Engineer: A tyrosine ends the chain of our target, acylphosphatase-2, offering an aromatic ring to a 93-residue minibinder.

The target sequence is: MSGVTKAAGVLKSVDYEVFGRVQGEPYTEDEARKMGVVGWVKNTRQGTVTGQVQGPEDKVNAMKSWLSKVGSPSSRINRTNFSNEKEISKLDFTGFSTRY

The starting binder is: MTPVQRYLLELLDAVVATDDAAELERLKREAADRITLAEYDANQVFRKALIIDRYEEIVAADPALEDEASERIKRASYFFHDLGTLLEERARQ

Computed backbone of the complex, before any changes:
């Protein structure tokens, strides 16, 4: 066996919370599905949007960029906090859902 | 509760109650004539709390409705998002 370590899809997990005029959690679900990531999104009673994203590292990074810079058409993102970012060995979700 | 907040509550109830795309469009246009972008923005927390409360009320009354509640509340979330988009467009004109 050669000593080559092949990253056959490094999987990442990250938690997020989006602050600002943020009202597009169903659009977050749509975008996550388009990117091929799994996890969940919800509104909080404090007016933020929070959740988890998991998937291949490049797709998770793309989703992080969207959550920080783009958002839904009518969103005005002040900032996005990411936490608990880590490599994982398997996905904890089978799809992407909106929670309440 | 302010008059705007009462209207938003009644609007959410109407949106949750219908599957009709034409009625949803009518409600959106009516709402855009009745509230301003400033009032919409000032009530972001109130609107999100209404959505959460309505979901919880439906499921508490009958837990078997969880999937239907999720779908109806997701539709309402799209509705309020799209109302925000329309209000921003009108404010630019």
């Amino acid at each position: 066996m050669s000593g080559v370590t092949k990253a056959a899809g490094v999987l990442k997990s990250v938690d997020y919370e989006v602050f600002g005029r943020v009202q597009g959690e169903p659009y977050t679900e749509d975008e996550a599905r388009k990117m091929g990531v799994v996890g969940w999104v919800k509104n909080t009673r404090q007016g933020t949007v929070t959740g988890q994203v998991q998937g291949p590292e490049d797709k998770v990074n793309a989703m992080k960029s969207w959550l920080s810079k783009v958002g839904s058409p009518s969103s005005r993102i002040n900032r996005t906090n990411f936490s608990n970012e880590k490599e994982i060995s398997k996905l904890d979700f089978t799809g992407f859902s909106t929670r309440y | 509760m302010t008059p705007v907040q009462r209207y938003l509550l009644e609007l959410l109830d109407a949106v949750v109650a219908t599957d009709d795309a034409a009625e949803l469009e009518r409600l959106k246009r009516e709402a855009a004539d009745r509230i301003t972008l400033a009032e919409y923005d000032a009530n972001q927390v109130f609107r999100k709390a209404l959505i959460i409360d309505r979901y919880e009320e439906i499921v508490a009354a009958d837990p078997a409705l969880e999937d239907e509640a999720s779908e109806r509340i997701k539709r309402a979330s799209y509705f309020f998002h799209d109302l925000g988009t329309l209000l921003e467009e009108r404010a630019r004109q």

How do they meet?

Analyst: That ring, target Tyr100, lies against binder Ile51, Tyr55 and Ile73. The binder's third helix also reaches target Gly20 to Gln23 and Asn43 to Gly47, while its fourth lies along the target helix carrying Pro26, Tyr27 and Asp30. All structures and binding effects here are computed predictions, not measurements.

Engineer: Is this binder improved by D53E/Y78F?

Analyst: It appears not; predicted binding worsens. Binder Phe78 still rests on target Pro26 and Tyr27, but without the hydroxyl it loses hydrogen bonds to Asp30 and the Pro26 backbone. In helix three, Glu53 loses aspartate's salt bridge to target Arg45. Either loss could matter, and the starting design remains the current lead.

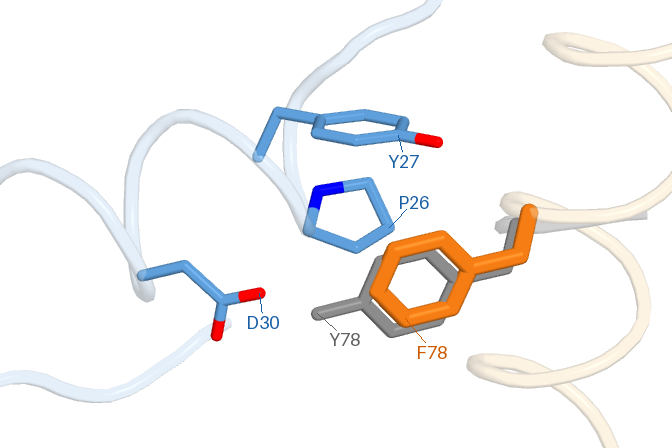
Y78F, with the old side chain gray, the new one orange, and target Pro26, Tyr27 and Asp30 blue. The close-ups each come from a single predicted structure, whose polar contacts are dashed; some don't hold up in repeat predictions, and the text doesn't count them.

Engineer: I'm thinking about K48L/D53E. Worth it?

Analyst: Probably not; binding is predicted to fall sharply. Binder Lys48 normally hydrogen-bonds to target Asn43 and the backbones of Val22 and Gly47, which leucine's side chain cannot do. That may explain the drop, but this design has no reliable placement, and it also replaces binder Asp53.

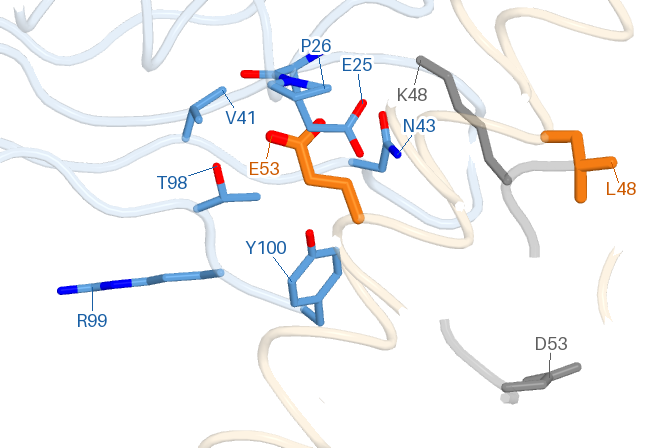
K48L/D53E overlaid on the earlier pose, near target Glu25, Asn43 and Tyr100.

Engineer: Is I51L/Y78R deleterious to binding?

Analyst: No; it is predicted to be advantageous. Binder Arg78 keeps tyrosine's contact with target Pro26 and Tyr27 and replaces the hydrogen bond to Asp30 with a salt bridge. Binder Leu51 loses isoleucine's contact with target Tyr100. The charge pairing is a plausible reason, though the mutations aren't separated. Both enter the current lead.

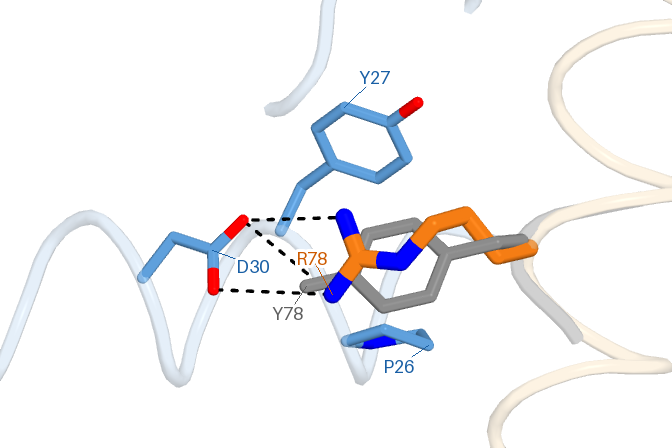
Y78R beside target Pro26, Tyr27 and Asp30.

Engineer: Does S70R/H81T improve the binder?

Analyst: It appears so; predicted binding strengthens. In helix four, Arg70 lies against target Tyr100, which serine only grazes. Binder Thr81 gives up histidine's contact with target Gln23, keeps Tyr27 and hydrogen-bonds to the Gly24 backbone, suggesting that a short polar side chain fits this loop. Binder Thr85 and Glu88 also gain hydrogen bonds to target Ser74. Both mutations carry forward.

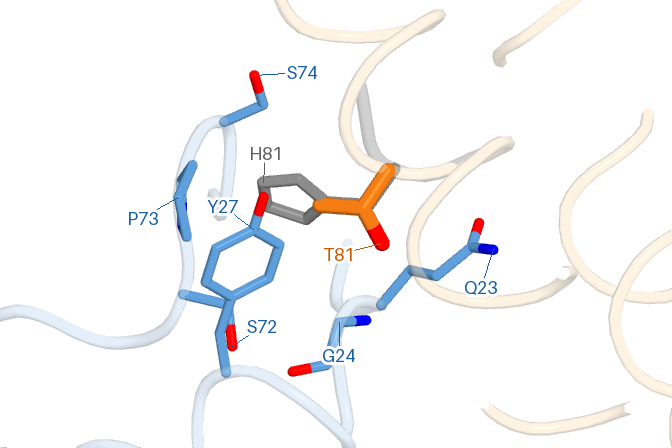
H81T among target Gln23, Gly24, Tyr27 and Ser74.

Engineer: Would K48M/T81H be worth making?

Analyst: Probably not; a large loss of binding is predicted, with no dependable bound arrangement. Methionine cannot supply binder Lys48's hydrogen bonds to the target backbone at Val22 and Gly47, and restoring histidine removes the threonine that bonds to target Gly24. Both may contribute.

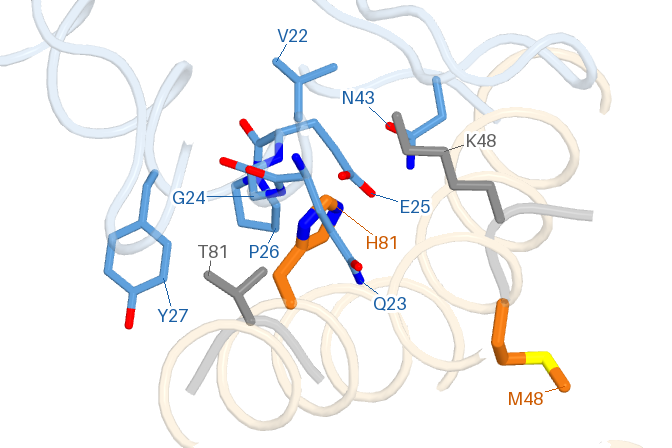
K48M/T81H overlaid on the earlier pose, near target Val22, Gly24, Tyr27 and Asn43.

Engineer: Does Q44N/T81H harm binding?

Analyst: Yes, it is predicted to be deleterious. In helix three, the shorter Asn44 still touches target Arg21 but trades backbone hydrogen bonds at Gly20 and Val22 for bonding at Gly47. Binder His81 loses the bond to target Gly24, and binder Glu88 loses its salt bridge to target Arg21. Side-chain reach may matter along this loop.

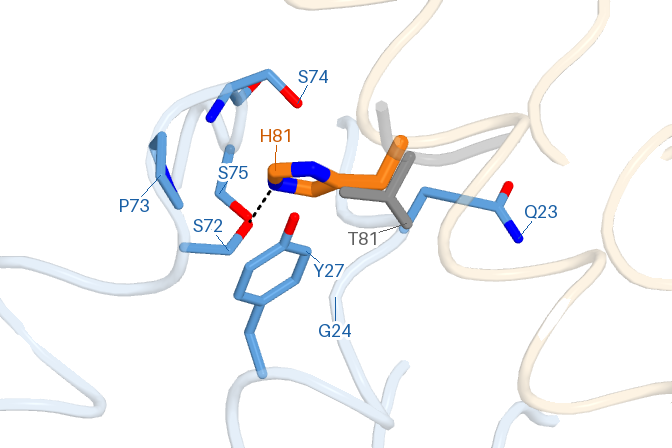
T81H among target Gln23, Gly24, Tyr27 and Pro73.

Engineer: Is the current lead improved by T81H/E88L?

Analyst: It appears not; predicted binding is far worse. The mutations remove binder Thr81's hydroxyl, which bonds to target Gly24, and binder Glu88's charge, which pairs with target Arg21 and Arg76. The resulting complex is too uncertain to show the new contacts or apportion blame.

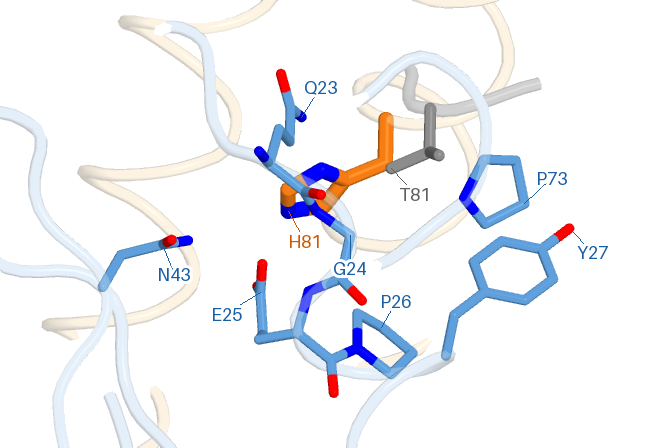
T81H overlaid on the earlier pose, near target Gln23, Gly24 and Tyr27.

Engineer: How about Y55H/R70Y? Worth it?

Analyst: Probably not; binding is expected to drop steeply. Binder His55 and Tyr70 both maintain contact with target Tyr100, and the new tyrosine adds contact and a backbone hydrogen bond with target Thr98. Binder Thr85 loses its bond to target Ser74, but the contacts don't explain so large a fall.

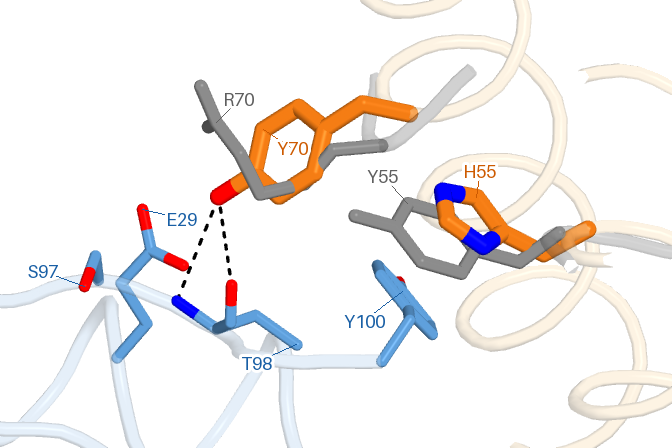
Y55H/R70Y beside target Glu29, Ser97, Thr98 and Tyr100.

Engineer: Is I52V/D53L deleterious?

Analyst: Yes, severely so in the prediction. In the current lead, binder Ile52 leans on target Arg45 while binder Asp53 and Glu56 form salt bridges with it. Neither the smaller valine nor the uncharged leucine holds a lasting contact, and Glu56's bridge goes too. This arginine seems to favor a nonpolar neighbor for its stem and acids for its tip.

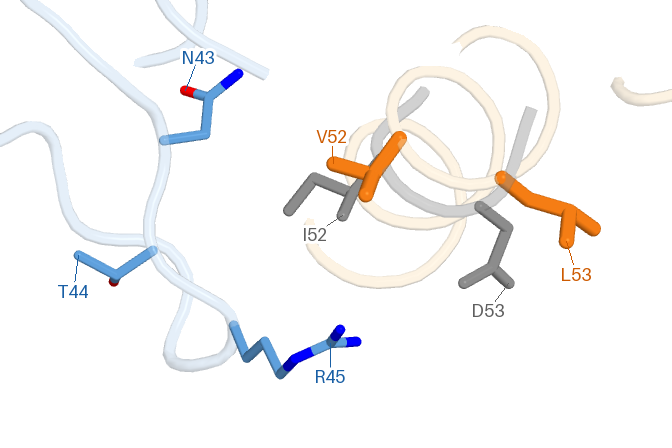
I52V/D53L beside target Asn43, Thr44 and Arg45.

Engineer: Does L37F/Q44K make a better binder?

Analyst: It appears not; predicted binding stays about the same. Binder Phe37 makes fuller contact with target Arg21 than leucine does. Binder Lys44 leaves target Arg21 and Val22 but hydrogen-bonds to the Gly20 and Gly47 backbones. Gains and losses may cancel, and neither mutation is kept.

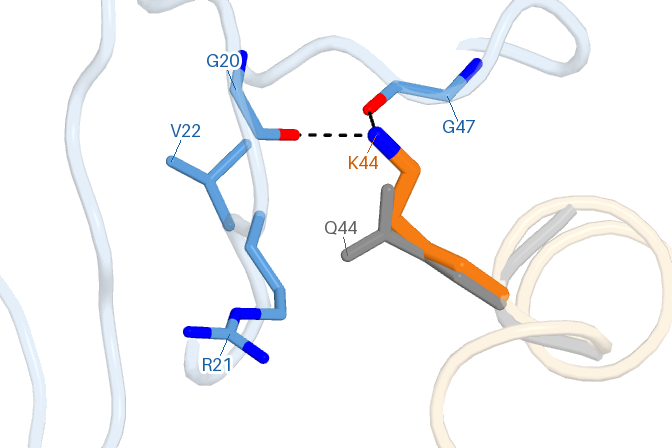
Q44K among target Gly20, Arg21, Val22 and Gly47.

Engineer: I'm considering I73L/E88N. Is it worthwhile?

Analyst: Not for binding; no real change is expected. Binder Leu73 stays against target Tyr100 and adds a hydrogen bond through its own backbone. Binder Asn88 loses glutamate's salt bridges and only brushes target Ser74 and Arg76. Those bridges may be dispensable, or their loss may be offset. The current lead stands.

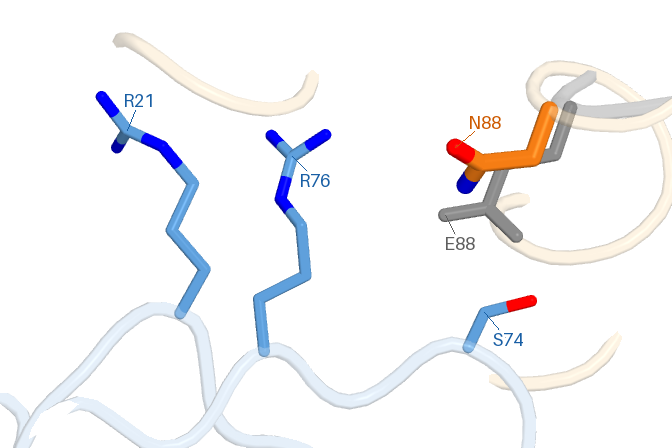
E88N beside target Arg21, Ser74 and Arg76.

Engineer: Does I52Q/R78A hurt binding?

Analyst: Yes, a large loss is predicted. Binder Gln52 still meets target Arg45 and also reaches Tyr100. Binder Ala78, however, gives up arginine's contacts with target Pro26 and Tyr27 and its salt bridge to Asp30. A methyl group is probably too short to reach that helix, although the glutamine may share the blame.

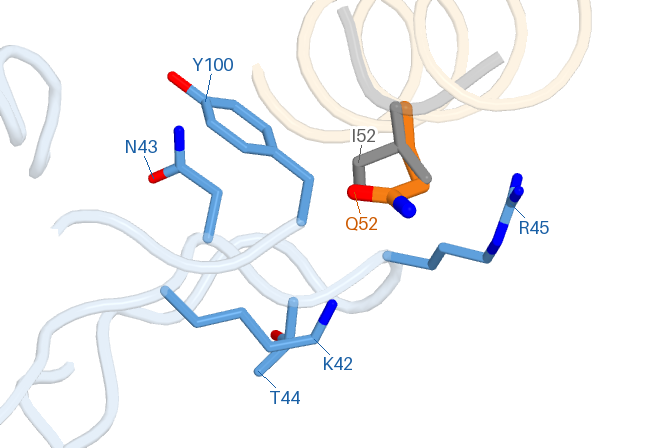
I52Q near target Asn43, Thr44, Arg45 and Tyr100.

Engineer: Is the binder improved by Y40W/R70E?

Analyst: It appears not; modelled binding weakens. In helix three, Trp40 loses even tyrosine's faint contact with target Arg21 and Gln23. Binder Glu70 merely skims target Tyr100, where arginine rests against it. An acid may be unwelcome near the target's terminal carboxylate, but this design doesn't isolate that effect.

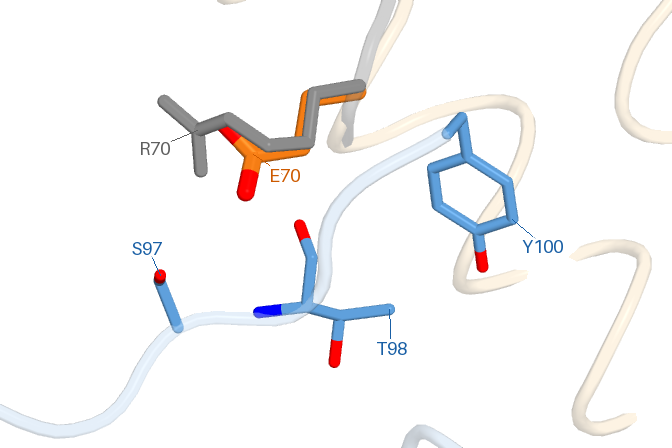
R70E beside target Ser97, Thr98 and Tyr100.

Engineer: Is Y40D/S77Y worth a try?

Analyst: Probably not; predicted binding falls a long way, and the binder cannot be placed with confidence. Binder Ser77 normally hydrogen-bonds to target Glu25 and sits against Pro26, where tyrosine may be too bulky. The new charge at binder position 40 could also play a part.

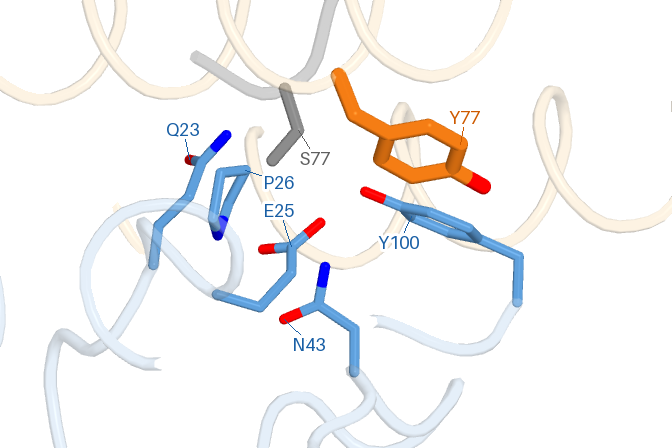
S77Y overlaid on the earlier pose, near target Glu25, Pro26 and Tyr100.

Engineer: Is K48E/K74R deleterious to binding?

Analyst: Yes, it is predicted to be very harmful. Binder Glu48 loses lysine's backbone hydrogen bonds to target Val22 and Gly47 and puts negative charge near Glu25. Binder Arg74 keeps the salt bridge to target Glu29 and adds another to Asp30. The charge reversal looks the likelier cause, consistent with the other designs that replace Lys48.

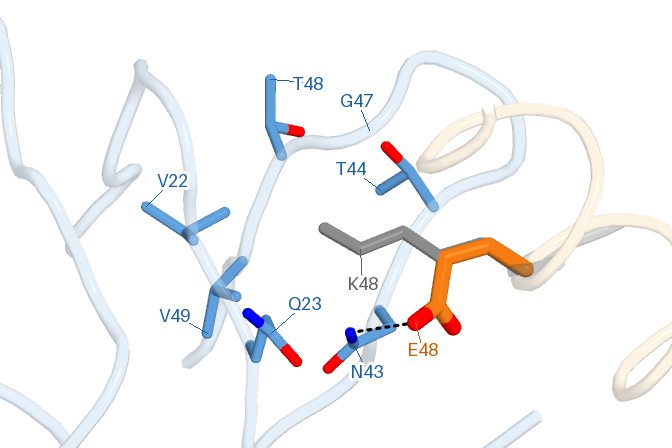
K48E among target Val22, Gln23, Asn43 and Gly47.

Engineer: Does I73M/E88L improve the binder?

Analyst: It appears so; a gain in binding is predicted. Binder Met73 keeps contact with target Tyr100 and adds a hydrogen bond through its own backbone. Binder Leu88 gives up glutamate's salt bridges but nestles against target Ser74 and Arg76, and that arginine now pairs with binder Asp41. Binder Gln44 and Lys48 gain hydrogen bonds to target Gly47 and Asn43, respectively. Since E88L also appears in the unfavorable T81H/E88L, its companions seem to matter. Both mutations are kept.

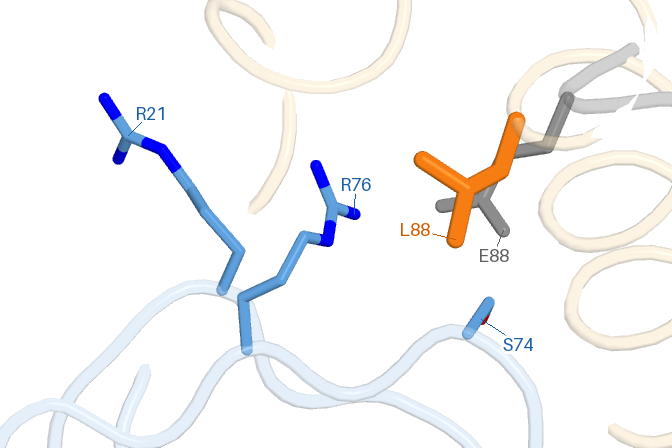
E88L beside target Arg21, Ser74 and Arg76.

Engineer: Which design comes out best overall?

Analyst: The one carrying I51L/S70R/I73M/Y78R/H81T/E88L. It is predicted to bind far better than the start, with a confidently modelled interface.

Its sequence is: MTPVQRYLLELLDAVVATDDAAELERLKREAADRITLAEYDANQVFRKALLIDRYEEIVAADPALEDEARERMKRASRFFTDLGTLLLERARQ

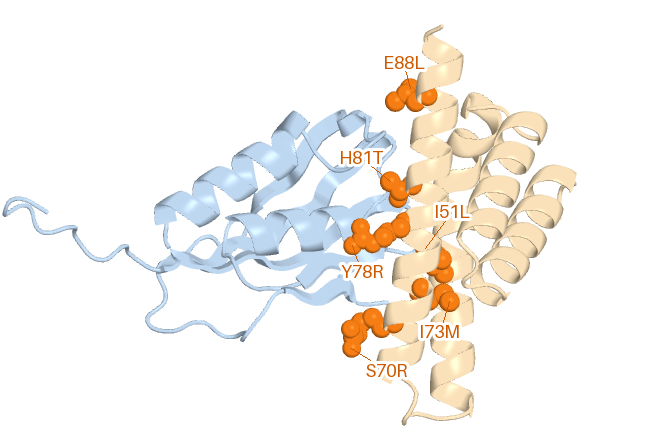
The final complex, with the target pale blue, the binder pale orange and side chains that differ from the start as orange spheres.

Engineer: So what does this target want from a binder?

Analyst: On the binder's third helix, the predictions favor hydrogen-bond donors long enough to reach the target backbone around Gly20, Val22 and Gly47, namely Lys48 and Gln44. They also favor surrounding target Arg45 with the binder's nonpolar Ile52 and acidic Asp53 and Glu56.

On the fourth helix, they favor positive Lys74 and Arg78, which cover target Pro26 and pair with Glu29 and Asp30. Small hydroxyl side chains at binder positions 77 and 81 bond to target Glu25 and Gly24. Target Tyr100 is enclosed by binder Leu51, Tyr55, Arg70 and Met73, and binder position 88 can be nonpolar, at least alongside Met73 and Thr81.

The predictions argue against a nonpolar or acidic residue at binder position 48, stripping the contacts to target Arg45, alanine at binder 78, bulk at 77 or a return to histidine at 81. Designs with tyrosine or glutamate at 70 also fare worse. Because the mutations come in pairs, each single-position preference remains an inference.